Two helices against a greasy groove: a predicted minibinder for a WYL domain-containing protein

An aspartate was the odd one out in this site. Most of the surface around it was greasy, lined with leucine, isoleucine, alanine and phenylalanine, yet this acidic side chain stood at the rim beside a lysine and a tryptophan. A binder here had to bury a good deal of hydrophobic surface and still answer one negative charge. The target was a WYL domain-containing protein from Bacteria, and the binder was a 63-residue minibinder made of two helices. Every structure and every outcome described here was computed, not measured in a laboratory.

Target sequence: MSDQLRRQIEILRLLPRPGLAKSTADILKELEDRGFDTSKRTVERDLKSLKAIFDHVIEQQSKQGDNGRTNYWHLQSLKGLLPETLFNNKDAALALAMLKQQAYNRLPSSVVKRLDSIWQQASKTAESDKNAQKWMQLIKYLPDPMRPESPAIDADVQATIEEALDTGEVLDLVLQTLAGEKEYQKLLPIRLLLQEEILYLLAEYPQAQSLEDSITLLPLHRITRAKTRFDHLESSFEPDLAQAFALGMEDTIKLVIRVSRPLAEALFNRPIGRQQQLMEDTENPDRYIVTTYLDNSPQLKRWLRRRLDEELEIIEPSGLI
Starting binder: MSFEELFEAFYRESEELRRLLKRVFRERGGRFNERDFREFRNIMRRLMKIFRKLVAEAFRIFR

The predicted pose of the binder on its target:
Amino acid sequence: MSDQLRRQIEILRLLPRPGLAKSTADILKELEDRGFDTSKRTVERDLKSLKAIFDHVIEQQSKQGDNGRTNYWHLQSLKGLLPETLFNNKDAALALAMLKQQAYNRLPSSVVKRLDSIWQQASKTAESDKNAQKWMQLIKYLPDPMRPESPAIDADVQATIEEALDTGEVLDLVLQTLAGEKEYQKLLPIRLLLQEEILYLLAEYPQAQSLEDSITLLPLHRITRAKTRFDHLESSFEPDLAQAFALGMEDTIKLVIRVSRPLAEALFNRPIGRQQQLMEDTENPDRYIVTTYLDNSPQLKRWLRRRLDEELEIIEPSGLI
Amino acid sequence: MSFEELFEAFYRESEELRRLLKRVFRERGGRFNERDFREFRNIMRRLMKIFRKLVAEAFRIFR
């Protein structure tokens, strides 16, 4: 970072909020106290340059003083943290317009709200450019570039499974697992499900050793071979019921967890369930007891597993994960 | 990176984005092949990374 830019950033940090003001001499003295070797002329030039760069953010007031007129400076507003004029460039405006959806999910909401003027200016600039309008429409039909890439699926396997779904014929297939290959015979395909970029086959497995295994989800990217049979089986389950069973959708549960202070603060701001209550744990300093009601979903179980031991402990129900 | 360097990087990647879109539209009628989508994805990820840094630096200055 250049000495000039480092100084200019410090000047921005020294500028007071609206309602207060500092003279150029005041700003110079504060810079000198912070170890900058500079002059009043240099500071005045920096302030004028910053005002030109950060349009409508810095206000200059000329007031009559003991030695004639003196310049006083302050921040005009904290709105528009990034000056709109810096994004008037056609290329930058197009890039911002395309980033808008992704930015809302990757920045704090308070920050996103302060960027509204930048989004509006970028959209206005892009709308004045007919090529940008066409390209923005094109992007609506592309996959989200920020999402993880979906695993590859063998094309012949997918075609075979889709054919079996259309005809109602049963499948023989081989699934690659961590323990090695697992063979399935006479699976009754029910439907395809897309969950978190993974395509699954929902199937009934009549040869299962347990009721729990009689409905299964098979990730298509782990299927190495598939073959239809000419056999037909009647389904024992309605497809929607089979789906609910396979996804582990259970009734609403009461969840009681002991959490760290940082997690308690996050949960206070964004509850994870209904009727959520937080209480300090009198027996464990810096811990909180959270009670809430929510659906016992696979998503909940993954959320808990990521945080178990370090950030939370499950008090109720026992054996949830 | 300095604030100025971050803006320069953002403009450079924005130019790359426009060049890619212009090429795809002119040469393939807007149909992305796998290479085009990889380029698009990489450019967008770099733009988001730079933009997050710009926002973070702006917040340090104005907070």

The aspartate was the target's Asp91. In the starting model, Arg18 on the binder's first helix formed salt bridges with it and with the target's Asp129. Phe7, Phe10 and Leu17 on the same helix, with Phe40, Leu47, Met48, Phe51, Phe59 and Phe62 on the second, covered the greasy surface. This starting design was the first template.

Trial 1 combined three mutations: aspartate in place of Glu4, isoleucine in place of Phe40 and phenylalanine in place of Arg41. The combination was a far poorer predicted binder, and the template stayed. Glu4 had only grazed the target's Leu5. Phe40, on the second helix, had packed against the target's Ile139, Leu142 and Pro145, while Arg41 had lain on Pro145 and paired with the target's Glu149. The variant had no reliable modelled pose, so its new contacts cannot be described. One likely factor was that phenylalanine cannot replace arginine's charge beside Glu149, but the three effects cannot be separated.

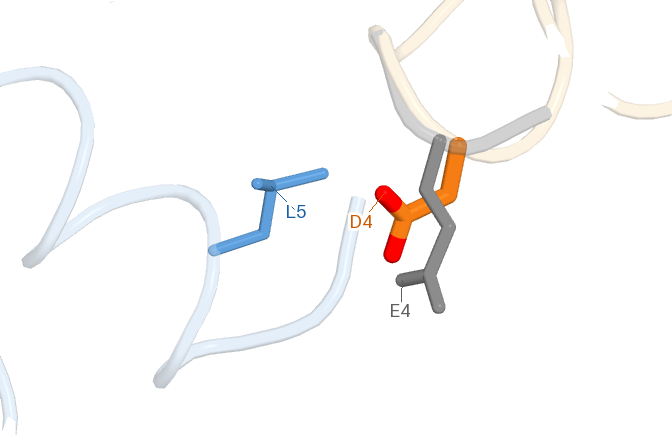
Close-up of aspartate in place of Glu4, with the old side chain gray, the new one orange and the target's Leu5 blue. The close-ups each come from a single predicted structure, whose polar contacts are dashed; the text goes by what most predictions agree on, which may be fewer bonds.

Trial 2 put aspartate in place of Phe7, tyrosine in place of Phe10 and aspartate in place of Ala58. It was predicted to destabilize the complex severely, so the template was kept. Phe7 had covered the target's Leu86 and Phe87; Phe10 had reached Phe87, Ala92, Ala95, Leu96 and Leu99; Ala58 had sat against Leu81 and Leu82. The model could not place the variant dependably. Two new negative charges facing greasy surface probably contributed, though the mutations were not tested apart.

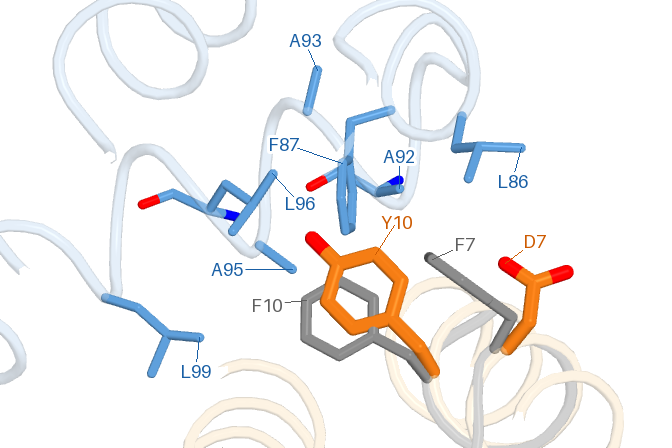
Close-up of tyrosine in place of Phe10 and aspartate in place of Phe7, near the target's Leu86, Phe87, Ala92, Ala95, Leu96 and Leu99.

Trial 3 brought tyrosine in place of Phe40, aspartate in place of Met48 and glutamine in place of Arg60. A large predicted loss followed, and the template did not change. Phe40 had its packing on Ile139, Leu142 and Pro145 of the target. Met48, in the middle of the second helix, had touched the target's Leu99, Gln102, Ala103, Arg106 and Met146, and Arg60 had only brushed Arg13. No trustworthy pose emerged. Aspartate is shorter and more polar than methionine, a plausible handicap among Leu99, Ala103 and Met146, but the blame remains shared.

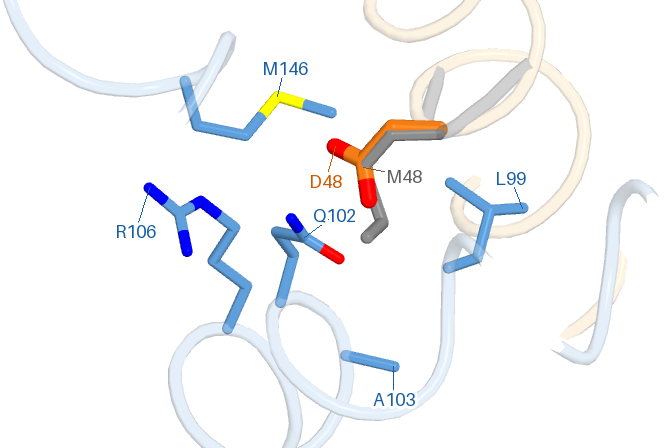
Close-up of aspartate in place of Met48, near the target's Leu99, Gln102, Ala103, Arg106 and Met146.

Trial 4 tested a single mutation, valine in place of Ile61. Predicted binding was essentially unchanged, and the template stayed as it was. Near the end of the second helix, Ile61 had lightly touched the target's Ile9, Leu12 and Arg13; Val61 kept only a light touch on Arg13. Both side chains are greasy and branched, and the position carried little contact to begin with, which may be why the swap cost nothing.

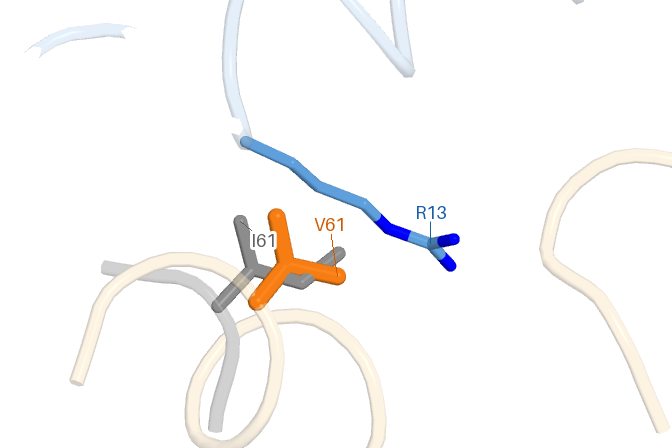
Close-up of valine in place of Ile61, near the target's Arg13.

Trial 5 placed proline at Ser14, tyrosine at Phe59 and leucine at Ile61. This triple variant strongly underperformed the template in silico and was dropped. Ser14 had rested against the target's Asp91 from within the first helix, Phe59 had packed on Leu81 and Val111, and Ile61 had made only its light contacts. The variant could not be docked with confidence. Proline tends to disrupt the middle of a helix, so it is a reasonable suspect, though not an isolated one.

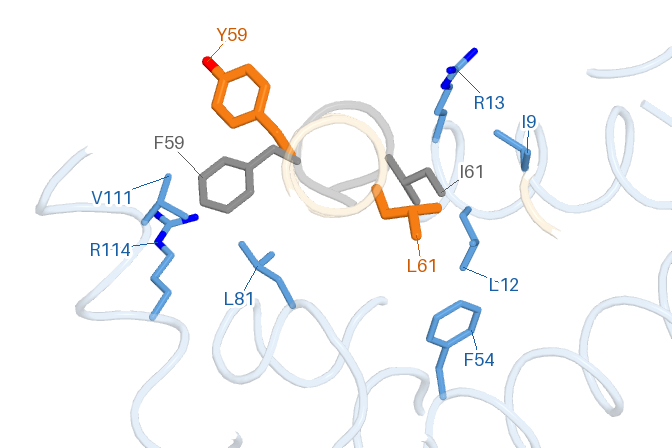
Close-up of tyrosine in place of Phe59 and leucine in place of Ile61, near the target's Ile9, Leu12, Arg13, Leu81, Val111 and Arg114.

Trial 6 carried histidine in place of Ser2, isoleucine in place of Gly30 and methionine in place of Phe62. Predicted binding was weaker, a plain loss rather than a large one, and the template held. Ser2 had no lasting contact with the target, and Gly30, in the loop between the helices, had only skimmed Leu138. Phe62 had packed on the target's Leu75, Leu78 and Leu81. The new pose was unreliable. Losing the aromatic ring at position 62 may have mattered, but the loop mutations could have contributed too.

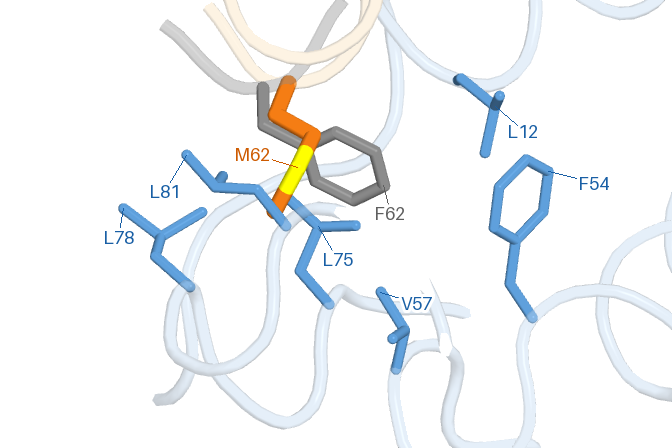
Close-up of methionine in place of Phe62, near the target's Leu12, Phe54, Leu75, Leu78 and Leu81.

Trial 7 changed one residue, with tyrosine in place of Arg18. The predicted loss was large, and the template was retained. Arg18 had formed salt bridges with the target's Asp91 and Asp129, used its side chain to hydrogen-bond the backbone of Lys90, and lain against Trp135. Tyrosine is aromatic and can hydrogen-bond, but it has no positive charge to offer two aspartates, which is the likeliest reason for the loss. The model gave no dependable picture of what Tyr18 did instead.

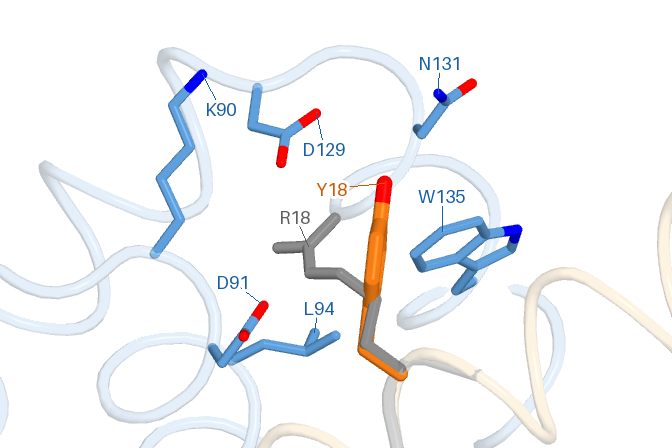
Close-up of tyrosine in place of Arg18, near the target's Lys90, Asp91, Asp129 and Trp135.

Trial 8 joined tyrosine in place of Phe7, glutamine in place of Phe40 and lysine in place of Phe51. The result was a much poorer predicted binder, leaving the template in place. Phe7 had covered Leu86 and Phe87, Phe40 had covered Ile139, Leu142 and Pro145, and Phe51 had reached the target's Leu96, Leu115 and Trp119. All three replacements were more polar than phenylalanine, which probably suited these greasy contacts badly. The pose was too uncertain to show which one hurt most.

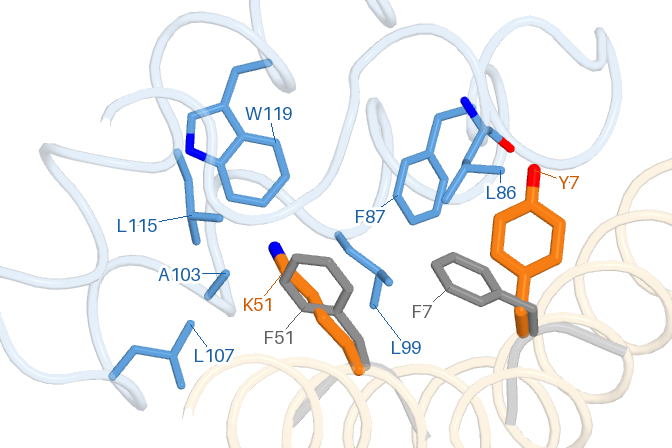
Close-up of lysine in place of Phe51 and tyrosine in place of Phe7, near the target's Leu86, Phe87, Leu99, Leu115 and Trp119.

Trial 9 put arginine in place of Met48 and changed nothing else. It was predicted to destabilize the complex by a wide margin, so the template went forward unaltered. Met48 had nestled among the target's Leu99, Gln102, Ala103, Arg106 and Met146. Arginine is long enough to reach them, but it brings a positive charge near the target's own Arg106, a probable source of repulsion. No settled pose was available to check this.

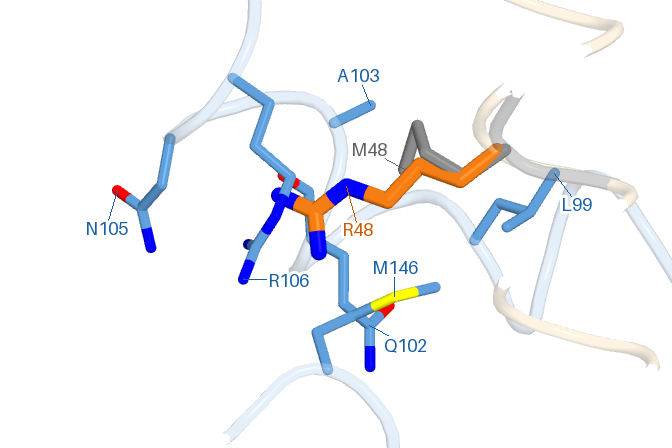
Close-up of arginine in place of Met48, near the target's Leu99, Gln102, Ala103, Arg106 and Met146.

Trial 10 returned to the first helix with isoleucine in place of Arg18. Again the predicted loss was large, and the template survived. The same contacts were at stake: the salt bridges to Asp91 and Asp129, the hydrogen bond to the backbone of Lys90 and the packing on Trp135. Isoleucine, like tyrosine, has no charge to pair with the aspartates. The variant's own contacts could not be modelled reliably.

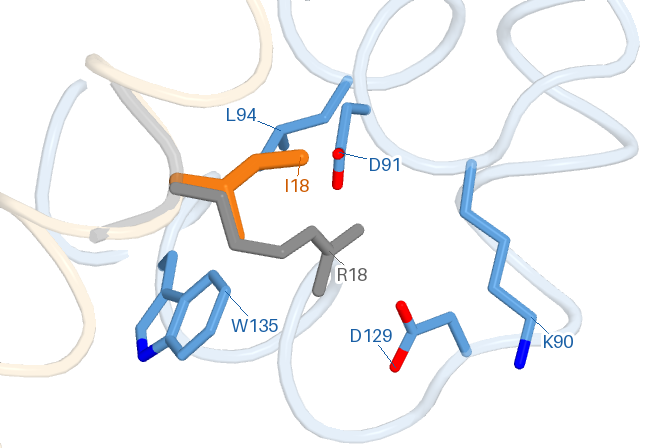
Close-up of isoleucine in place of Arg18, near the target's Lys90, Asp91, Leu94, Asp129 and Trp135.

Trial 11 introduced phenylalanine in place of Glu15, asparagine in place of Phe51 and isoleucine in place of Ala58. It fell far below the template in predicted binding and was not carried on. Glu15 had been a negative charge uncomfortably close to the target's Asp91, Phe51 had packed on Leu96, Leu115 and Trp119, and Ala58 had fitted against Leu81 and Leu82. Removing the like charge did not rescue the variant. Asparagine's small, polar side chain was probably a poor stand-in for Phe51, but this trial could not prove it.

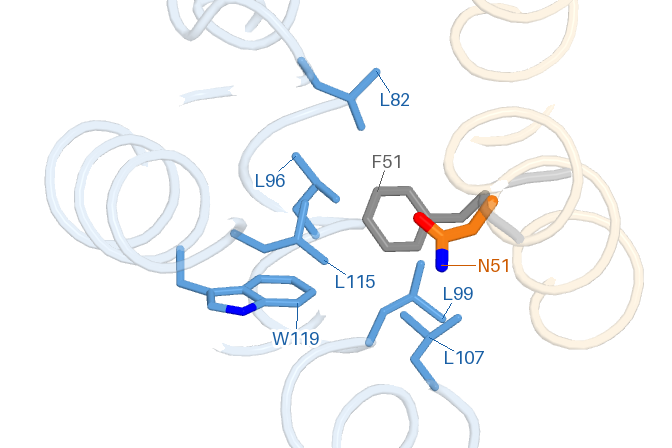
Close-up of asparagine in place of Phe51, near the target's Leu82, Leu96, Leu99, Leu115 and Trp119.

Trial 12 set glycine in place of Glu15, valine in place of Leu47 and tyrosine in place of Phe62. The predicted loss was large, and the template remained. Glu15 had sat near Asp91, Leu47 had packed on the target's Ala95 and Leu99, and Phe62 had covered Leu75, Leu78 and Leu81. With no reliable pose, the contacts do not say which change was responsible. Glycine's tendency to loosen a helix is one possible cause.

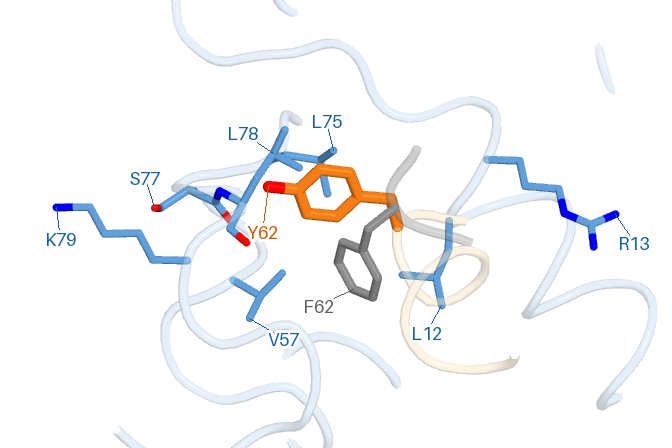
Close-up of tyrosine in place of Phe62, near the target's Leu12, Arg13, Leu75, Leu78 and Lys79.

Trial 13 made one mutation, methionine in place of Arg52. It was a far better predicted binder than the template and became the new template. Arg52, on the second helix, had packed on the target's Leu107; Met52 packed on both Arg106 and Leu107. Uncharged methionine probably suits this spot better than an arginine facing the target's Arg106. The whole pose also shifted: Phe3 moved from Leu82 onto Leu5 and Leu12, and Glu4 hydrogen-bonded Ser49, while Phe51 lost its contact with Leu115. The local swap may therefore not explain the entire gain.

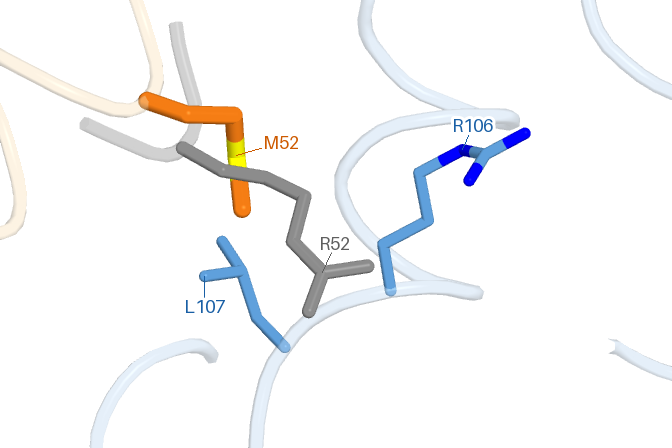
Close-up of methionine in place of Arg52, near the target's Arg106 and Leu107.

Trial 14, built on that template, combined methionine in place of Phe7, methionine in place of Val55 and aspartate in place of Ile61. It was a poorer predicted binder, by a plain margin, and was set aside. In the shifted pose Phe7 had packed on the target's Ile53, Phe54, Pro83 and Leu86; Met7 kept only Phe87. Met55 held Leu115 and added Leu82. Ile61 had gained firm packing on Ile9 and Leu12, and Asp61 lost it, probably because a charged side chain gains little from greasy neighbors. The separate costs remain unknown.

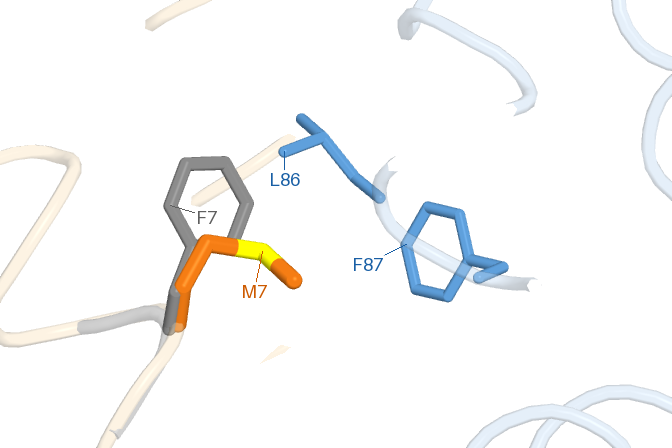
Close-up of methionine in place of Phe7, near the target's Leu86 and Phe87.

Trial 15 tested asparagine in place of Phe51 by itself. The predicted loss was large, and the template was unchanged. Phe51 had been packing on the target's Leu96, Leu99 and Trp119. Asparagine is smaller, polar and not aromatic, so it probably could not fill the same greasy space. No firm pose came out, but here the loss belonged to this one mutation.

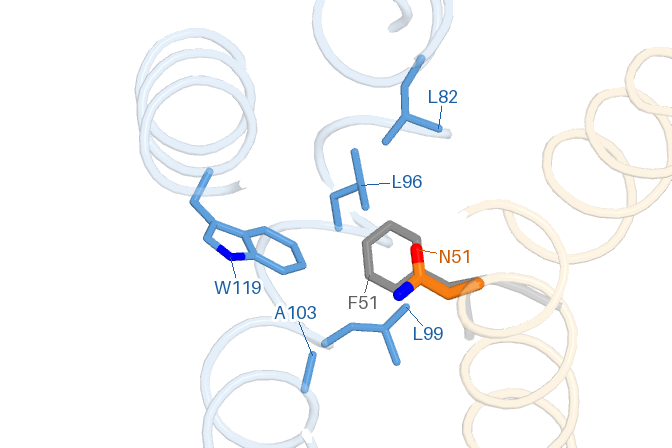
Close-up of asparagine in place of Phe51, near the target's Leu82, Leu96, Leu99, Ala103 and Trp119.

Trial 16 carried leucine in place of Phe59, lysine in place of Arg60 and valine in place of Ile61. The trio was predicted to stabilize the complex, a plain gain, and became the template. Phe59 had packed on the target's Val111 and Arg114; Leu59 packed on Leu81 and Val111. Lys60 lay on Ile9, and its backbone hydrogen-bonded Arg13, where Arg60 had made only slight contact. Val61 kept Ile9 and Leu12. Leucine may suit the purely greasy pair better, but the gain belongs to the set.

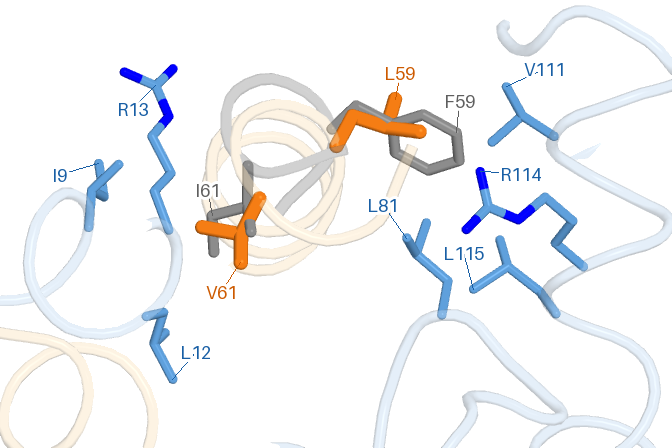
Close-up of leucine in place of Phe59 and valine in place of Ile61, near the target's Ile9, Leu12, Arg13, Leu81, Val111 and Arg114.

Trial 17 placed alanine at Ser14, lysine at Glu16 and glycine at Arg63. Predicted binding was about level with the template, which was kept. Ala14 still packed on the target's Asp91, and residue 16 had no lasting contact before or after. At the binder's end, Arg63 had made a backbone hydrogen bond to Arg114, which Gly63 reduced to a light touch. Little of the interface changed, in keeping with the flat result.

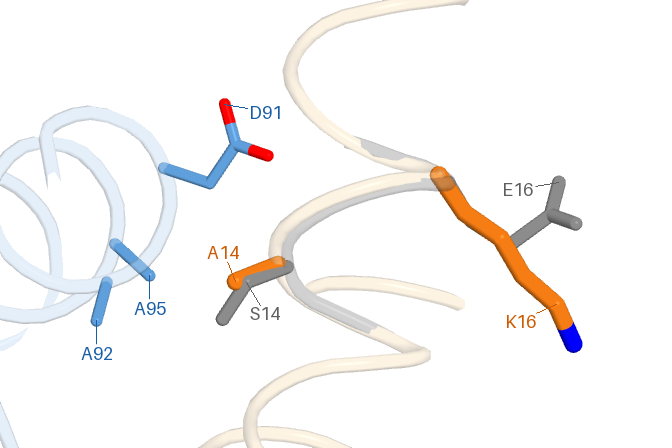
Close-up of alanine in place of Ser14 and lysine in place of Glu16, near the target's Asp91, Ala92 and Ala95.

The best design overall was therefore the one from trial 16, which differed from the start by Met52, Leu59, Lys60 and Val61. It was a far better predicted binder than the starting design, and its modelled interface was confident.

Final binder: MSFEELFEAFYRESEELRRLLKRVFRERGGRFNERDFREFRNIMRRLMKIFMKLVAEALKVFR

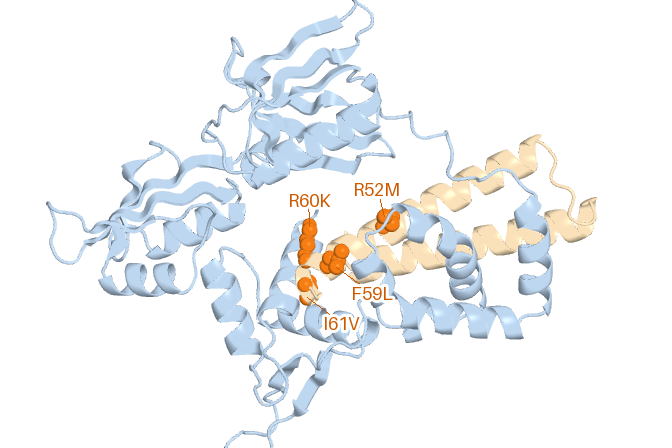
The whole final complex, with the target pale blue, the binder pale orange and the side chains that differ from the start shown as orange spheres.

What did this target want from a binder? The predictions favored, first, a positive charge at binder position 18, facing the target's Asp91 and Asp129. Tyrosine and isoleucine each failed there alone, so arginine was the side chain to keep. Second, they favored a large aromatic at position 51, against Leu96, Leu115 and Trp119; asparagine alone was costly, and lysine also appeared in a losing set. Third, they favored uncharged methionine at positions 48 and 52, near the target's Arg106. Arginine at 48 brought a large predicted loss, and replacing arginine at 52 brought a large predicted gain.

Other lessons carry more doubt, because the mutations came in groups. Phenylalanine at 7, 10, 40 and 62 looked worth keeping, since every set that replaced one of them lost. Leucine at 59 belonged to a winning set, tyrosine there to a losing one. Position 61 accepted valine in place of isoleucine, while the set with aspartate lost. Positions 14, 16 and 63 tolerated alanine, lysine and glycine together, although proline at 14 belonged to a losing set. In short, the predictions favor greasy side chains along the groove, one well-placed arginine for the acidic rim, and no added charge where the target is greasy or already positive.